The target is a barstar (barnase inhibitor) domain-containing protein from unclassified Betaproteobacteria; the sequence shown may be one domain of it.

Target sequence: MDTLGAMLSDPGRAGVYHLTREPWEVAAAAGAADLACFRIDIGRAHDKADFLDHIAKAMGFPQWFAGNRDALADCLKDLSWLPGKGWVVVLEKSKHFGAGHRAEFEQAMDLMAEIADFWRAQNRPFWTLVGGPEGWSPGFAPMPAEAGNA

Starting design, a 74-residue minibinder: SPDDDRLITAEERRELLRLARELARLAAGASGERRKLYEAAARQARKYLARPVTRRGARYIEETLREAIEHARQ

Predicted structure:
């Protein structure tokens, strides 16, 4: 297993971060580590409801999903239809939402952090990696350092 | 969009598999961590394409393959 895959497999490190690897690298490493990975373009998201809809469609939420925050949280705390050792959500083109609608973006990321805490308590990693154009920062820490013997 | 929920055609599937083969060939000229990631991306694509895939899923597969191929050619 490569060093990126090893880092992604660690529930203790999982959370909401600034994406500092290429999306394709994350997807490849996650797949090799038996983690479900989702690359989600949120360039058109204007509020939290749009963000939740993008997540629901990308992660294949069940038909009973009601399209509200509580239903989304319930789905993200289930994920039984997505086999694997954990989950990696790569958000792409996040600047429009993250800078242009900052308060809603922060609320959305707070929810994703809550989900990461839920799964960490069950020893399963849930990652949210926020990507955007070169030079832009979403205001979160960069992804953790990979293993020292890499 | 409802079009994103439709399954890809056999022709679209064959094109994605061609990209996966191209990436696997490029991986042979790489080493270390980069080679492992190129090989993993190609295997992941083939694994997904062994089942019916929606247009949404295909876009994800294609983006990953093309970005990896672009990186491998640099």
């Amino acid at each position: 297993m490569d060093t990126l895959g090893a880092m992604l497999s660690d529930p203790g490190r999982a959370g909401v971060y600034h994406l500092t690897r290429e999306p394709w690298e994350v997807a490849a490493a996650a797949g090799a580590a038996d983690l479900a990975c989702f690359r989600i373009d949120i360039g058109r998201a204007h509020d939290k409801a749009d963000f939740l809809d993008h997540i629901a469609k990308a992660m294949g939420f069940p038909q009973w999903f009601a399209g509200n925050r509580d239903a989304l949280a319930d789905c993200l705390k289930d994920l039984s239809w997505l086999p694997g050792k954990g989950w990696v959500v790569v958000l792409e083109k996040s600047k429009h939402f993250g800078a242009g609608h900052r308060a809603e973006f922060e609320q959305a990321m707070d929810l994703m952090a809550e989900i990461a805490d839920f799964w960490r308590a069950q020893n399963r990693p849930f990652w949210t990696l926020v990507g955007g154009p070169e030079g832009w920062s979403p205001g979160f820490a960069p992804m953790p350092a990979e293993a020292g013997n890499a | 969009s409802p079009d994103d929920d439709r399954l890809i055609t056999a022709e679209e599937r064959r094109e994605l598999l061609r990209l996966a083969r191209e990436l696997a060939r490029l991986a042979a000229g790489a080493s270390g961590e980069r080679r492992k990631l190129y090989e993993a991306a190609a295997r992941q694509a083939r694994k997904y394409l062994a089942r019916p895939v929606t247009r949404r899923g295909a876009r994800y597969i294609e983006e990953t393959l093309r970005e990896a191929i672009e990186h491998a050619r640099q």

The structures and the binding outcomes below are all computed, not measured, so each one is a prediction.

Might the T64F variant be expected to bind the target more poorly?

Result: Yes, much poorer binding is expected. T64 sits on the binder's helix 3, where it touches the target's W24 and hydrogen-bonds to the target's R39. With F64, the model finds no placement it can trust. A likely reason is that phenylalanine is far bulkier than threonine and can't replace its hydrogen bond. T64 stays.

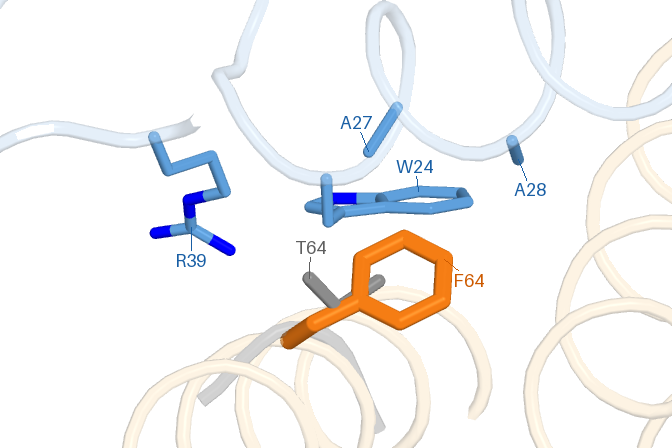
Close-up of T64F laid onto the earlier design's pose, with the old side chain gray, the new one orange and target residues W24, A27, A28 and R39 blue. Throughout, dashed lines are the polar contacts of just the one model drawn; some don't hold up in repeat predictions, and the text doesn't count them.

Is the Y38L variant worse at binding the target than the best design so far?

Result: No, it is predicted to be better. Y38, on helix 2, lies against the target's W24, and L38 keeps that contact. Next door, the binder's L37 now also reaches the target's D2. Leucine is smaller than tyrosine and wholly nonpolar, which may suit the space beside W24 better. L38 is carried forward.

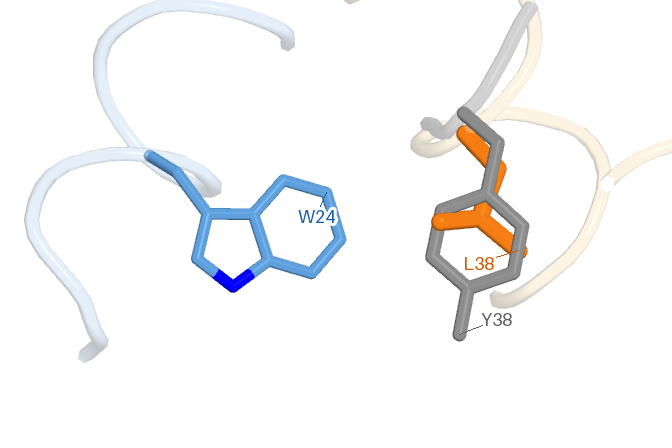
Close-up of Y38L beside target residue W24.

Does the T9S variant represent an improvement in binding to the target?

Result: No; predicted binding is neither better nor worse. T9 is in a loop of the binder and has no steady contact with the target, and neither does S9. The change also swaps one small hydroxyl-bearing side chain for another, so a flat result is unsurprising. T9 stays.

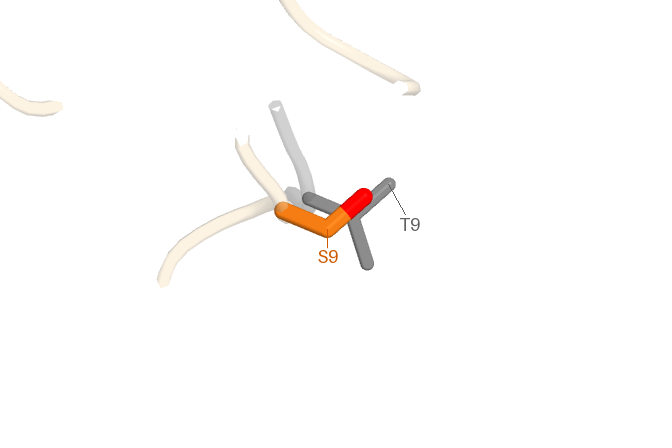
Close-up of T9S, with no target residue near enough to be drawn.

Might the H71S variant be expected to bind the target more poorly?

Result: No; it should bind better, according to the model. H71 sits on helix 3 and rests against the target's W24. S71 still touches that tryptophan with a much smaller side chain. The listed contacts hardly differ, so they don't explain the gain; perhaps the bulk of histidine was simply not needed here. The best design so far now carries S71 as well as L38.

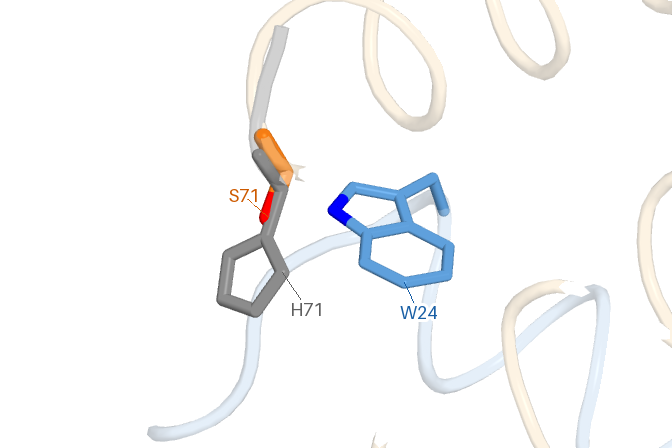
Close-up of H71S beside target residue W24.

Is the T64V variant worse at binding the target than the best design so far?

Result: Yes, it is predicted to be much worse. This is helix 3 again, where T64 touches W24 and hydrogen-bonds to R39 on the target. V64 has only marginal contact with W24, A27 and R39, and the binder's R56 lets go of the target's K57. Valine is close to threonine in size but has no hydroxyl, so the missing hydrogen bond is the probable cost. T64 stays.

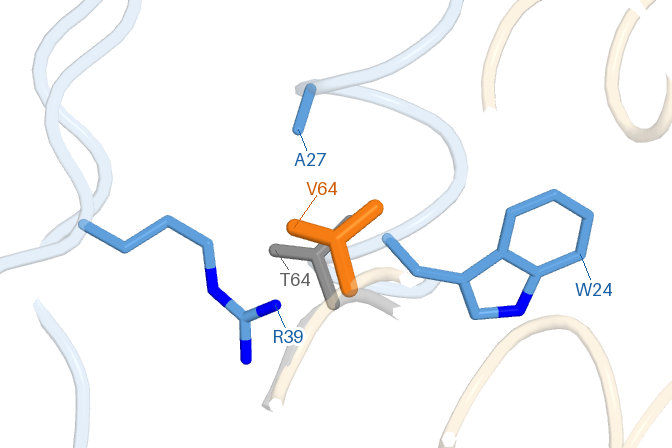
Close-up of T64V near target residues W24, A27 and R39.

Does the E67Y variant represent an improvement in binding to the target?

Result: No, a large regression is predicted. E67, on helix 3, touches the target's W24 and forms a salt bridge with the target's R39, though it also lies near the like-charged E92. The model can't place the Y67 variant with any confidence. Tyrosine is bulkier and carries no negative charge to pair with R39, which may be why. E67 stays.

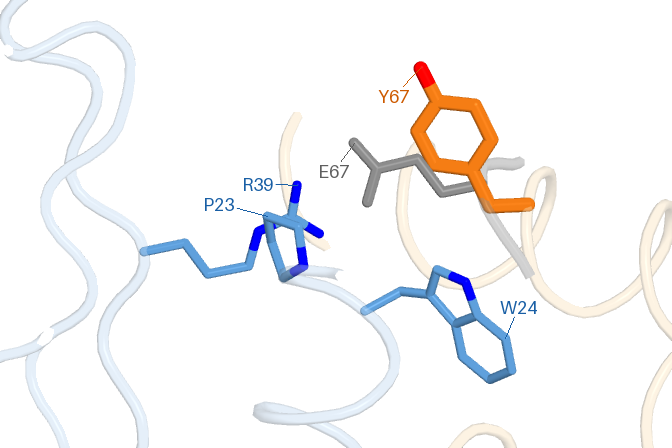
Close-up of E67Y near target residues P23, W24 and R39.

Might the L37Y variant be expected to bind the target more poorly?

Result: Yes, much poorer binding is expected. L37, on helix 2, nestles against W24, E25 and A29 of the target, and since the change at position 38 it has reached D2 too. With Y37, no reliable pose emerges. The larger, ring-bearing side chain probably doesn't fit where leucine does. L37 stays.

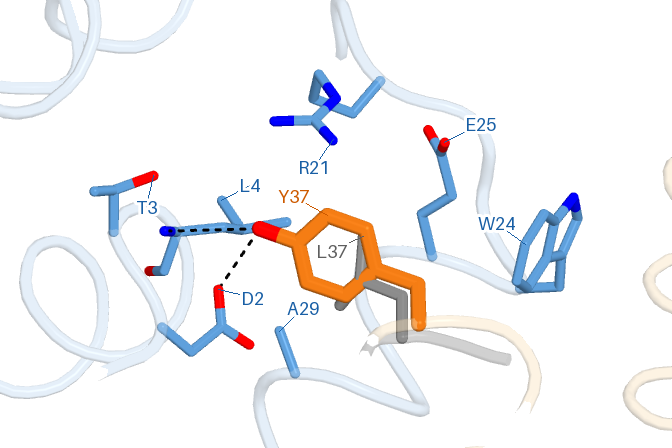
Close-up of L37Y among target residues including D2, W24, E25 and A29.

Is the A40E variant worse at binding the target than the best design so far?

Result: Yes, it is predicted to be worse. A40 is on helix 2, against the target's A28. E40 keeps that contact and adds A32, and the binder's Q44 gains a hydrogen bond to the backbone of A28. However, the binder's Y60 loses its hydrogen bond to the backbone of C37, and E33 comes near the like-charged E146 of the target. A long, charged side chain is probably a poor match for small, nonpolar alanines. A40 stays.

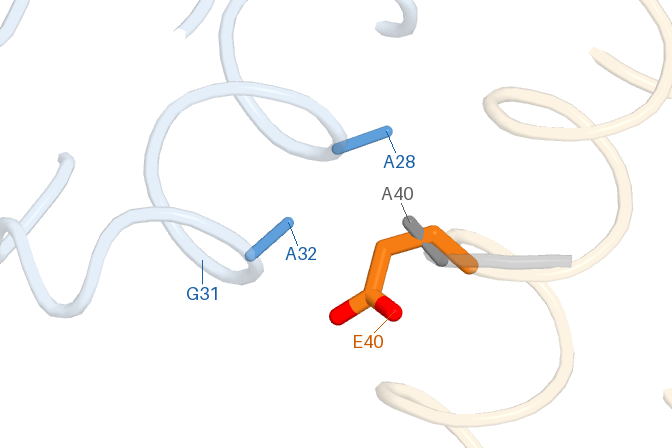
Close-up of A40E near target residues A28, G31 and A32.

Does the T64N variant represent an improvement in binding to the target?

Result: Yes, an improvement is predicted. On helix 3, N64 keeps the hydrogen bond to the target's R39 but gives up T64's contact with W24. Elsewhere, the binder's Q44 gains a hydrogen bond to the backbone of A27, while R56 loses its contact with K57. Asparagine is compact and polar, which seems to be what this position needs. N64 is carried forward, joining L38 and S71.

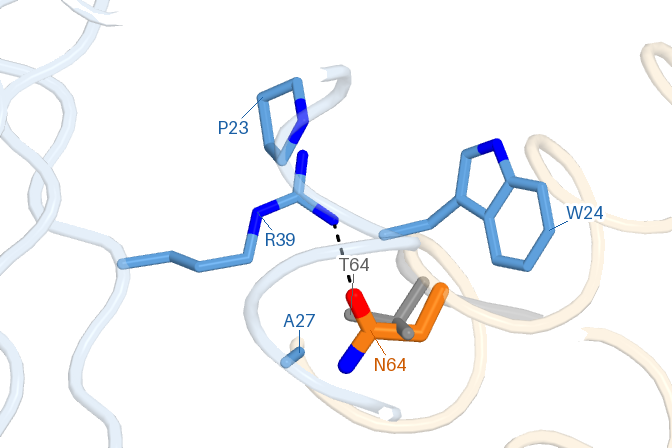
Close-up of T64N near target residues P23, W24, A27 and R39.

Might the A28R variant be expected to bind the target more poorly?

Result: No; predicted binding should be similar. The binder's own A28 is on helix 1 and makes no steady contact with the target. R28 is much longer and positively charged, yet it finds no steady partner either. A position this far from the interface would be expected to matter little. A28 stays.

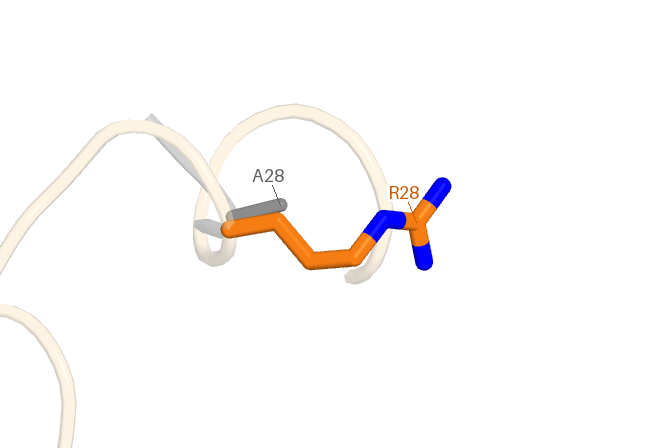
Close-up of A28R on the binder, with no target residue near enough to be drawn.

Is the L37F variant worse at binding the target than the best design so far?

Result: Yes, it is predicted to be much worse. L37 on helix 2 touches D2, W24, E25 and A29 of the target. With F37, as with Y37, the model offers no dependable pose. Phenylalanine lacks tyrosine's hydroxyl, so the aromatic ring itself is the likelier problem. L37 stays.

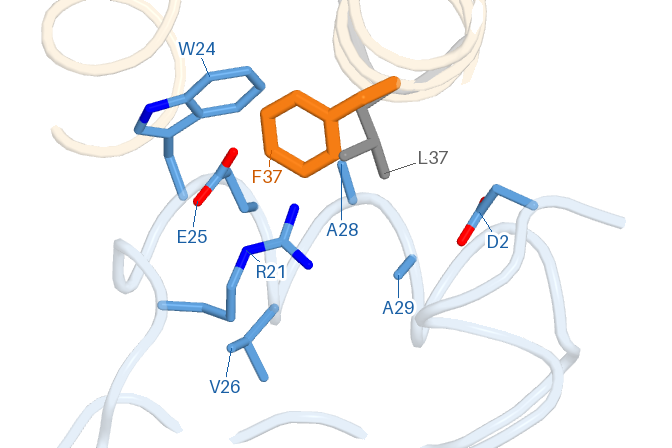
Close-up of L37F laid onto the earlier design's pose, near target residues including D2, W24, E25 and A29.

Does the Y60T variant represent an improvement in binding to the target?

Result: No; predicted binding is neither better nor worse. Y60, on helix 3, lies against the target's R39. T60 is much smaller but still touches it, and the binder's R56 regains contact with K57. The tyrosine ring therefore seems dispensable here. Y60 stays.

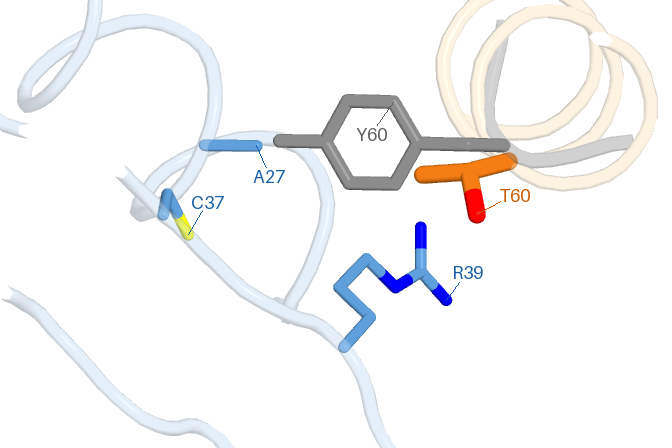
Close-up of Y60T near target residues A27, C37 and R39.

Might the L38K variant be expected to bind the target more poorly?

Result: Yes, poorer binding is expected. K38 still touches the target's W24 from helix 2, but its neighbors shift. E33 trades its contact with D2 and its hydrogen bond to the backbone of T3 for a hydrogen bond to T3's side chain and a salt bridge with the target's R21. L37 loses D2. Lysine's charge is probably less at home beside W24 than nonpolar leucine. L38 stays.

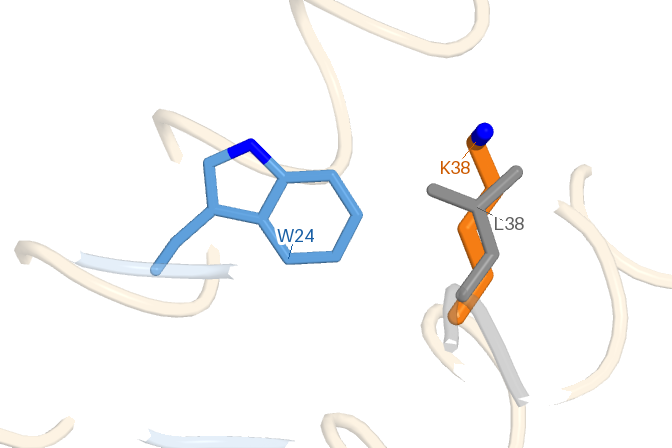
Close-up of L38K beside target residue W24.

Is the E33L variant worse at binding the target than the best design so far?

Result: Yes, it is predicted to be much worse. E33, on helix 2, touches the target's D2 and T3 and hydrogen-bonds to the backbone of T3. L33 removes a like-charge clash with D2, but it only grazes T3, and L37 loses D2 as well. Leucine can't make a side-chain hydrogen bond, and that loss appears to outweigh the relief in charge. E33 stays.

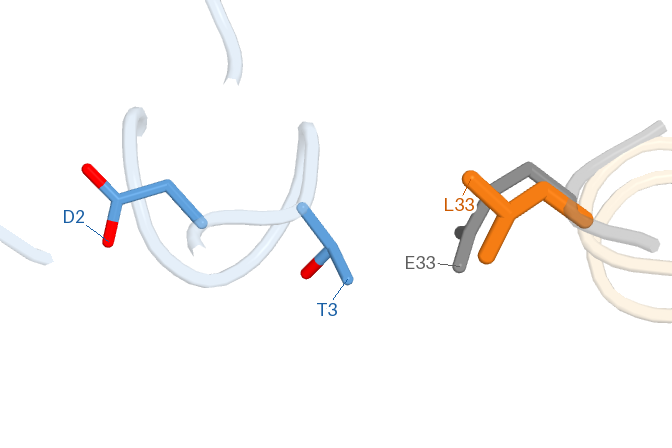
Close-up of E33L near target residues D2 and T3.

Does the N64Q variant represent an improvement in binding to the target?

Result: No, a large regression is predicted. Q64, on helix 3, keeps the hydrogen bond to R39 and even adds contact with W24. Meanwhile Q44 loses its hydrogen bond to the backbone of A27, and E33 gains hydrogen bonds to T3 and the backbone of L4 but moves near the like-charged E146. These contacts don't fully explain so large a drop. Glutamine has the same amide group as asparagine on a longer chain, so length is the likely fault. N64 stays.

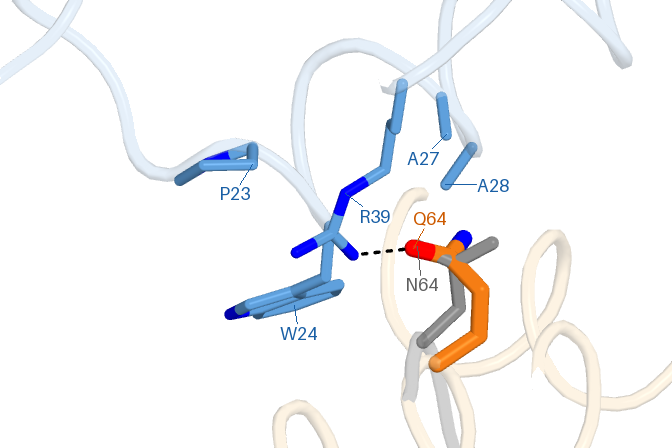
Close-up of N64Q near target residues P23, W24, A27, A28 and R39.

Might the E67R variant be expected to bind the target more poorly?

Result: Yes, much poorer binding is expected. On helix 3, R67 still touches W24 but swaps the salt bridge with R39 for one with the target's E22. The binder's Y60 also loses R39. Putting a positive charge where a negative one had faced R39 probably repels that arginine. E67 stays.

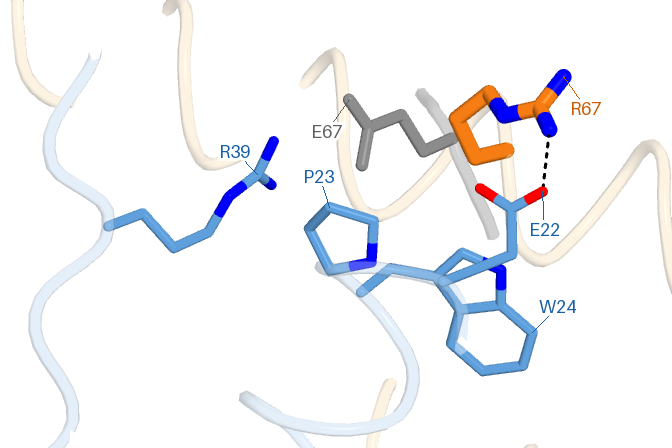
Close-up of E67R near target residues E22, P23, W24 and R39.

Is the E67A variant worse at binding the target than the best design so far?

Result: Yes, it is predicted to be worse, though by less than with arginine or tyrosine. A67 keeps contact with W24 but loses the salt bridge with R39, along with the like charge near E92. The salt bridge seems to be worth more than the relief from E92. E67 stays.

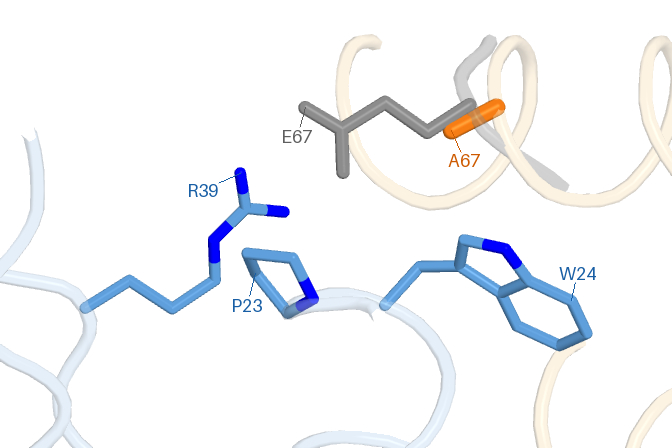
Close-up of E67A near target residues P23, W24 and R39.

Does the E63I variant represent an improvement in binding to the target?

Result: No; predicted binding is neither better nor worse. E63, on helix 3, touches the target's R39 and sits near the like-charged E92. I63 keeps the R39 contact and removes the like charge, with no visible benefit. That charge may cost little here. E63 stays.

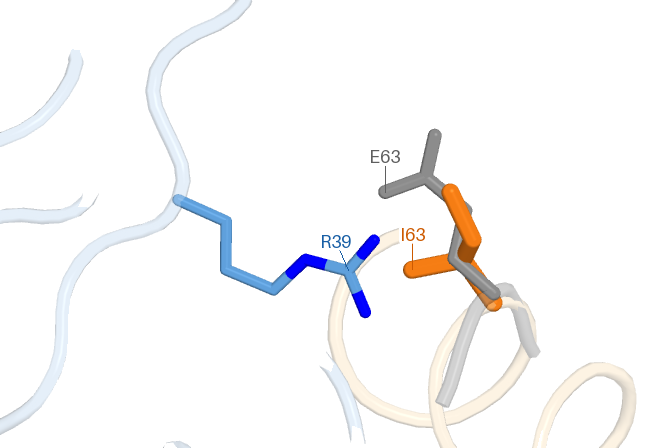
Close-up of E63I beside target residue R39.

Might the E63V variant be expected to bind the target more poorly?

Result: No; predicted binding should be similar. V63 behaves as I63 does, holding the contact with R39 while removing the negative charge near E92. The position appears to accept either a charged or a nonpolar side chain. E63 stays.

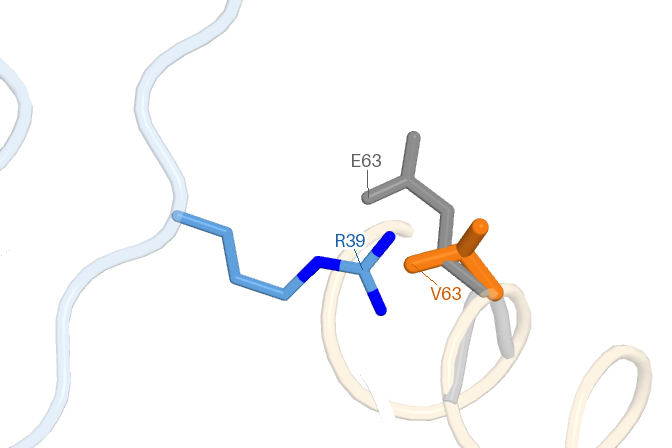
Close-up of E63V beside target residue R39.

The overall best is therefore the starting design with Y38L, H71S and T64N. It is predicted to bind much better than the start, with a confidently modeled interface.

Final design: SPDDDRLITAEERRELLRLARELARLAAGASGERRKLLEAAARQARKYLARPVTRRGARYIEENLREAIESARQ

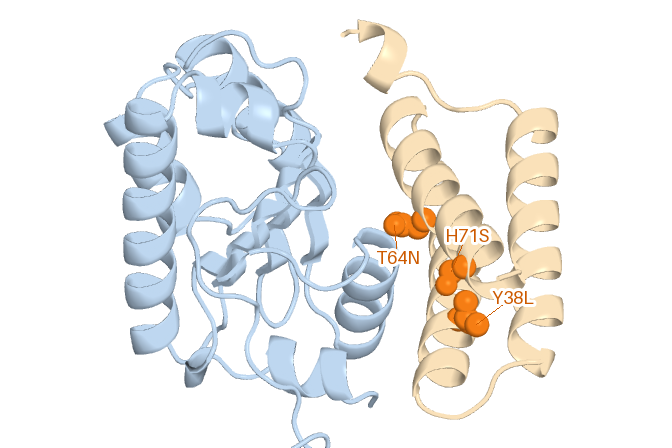
The whole final complex, with the target pale blue, the binder pale orange and the changed side chains shown as orange spheres.

What does this target want from a binder? The predictions favor two helices gathered around W24, with polar groups reaching R39 and the backbone of T3. On helix 2, position 37 should stay leucine, since both aromatic replacements fail badly. Position 38 also favors leucine, over tyrosine or lysine. Position 33 needs glutamate's hydrogen bond to T3 more than it needs relief from D2, and position 40 should stay small beside A28.

On helix 3, position 64 calls for a side chain that is both compact and polar. Asparagine does best and threonine is acceptable, while valine, phenylalanine and glutamine each miss on polarity, size or both. Position 67 wants a negative charge to pair with R39, and a positive charge there is worse than none. Serine is favored over histidine at 71, for reasons the contacts leave open. Positions 60 and 63 are forgiving, so they are better places to adjust other properties than to seek affinity. Above all, avoid bulk at 37 and 64, and don't assume that an extra contact means a better predicted binder: A40E and N64Q both gained some and still lost ground.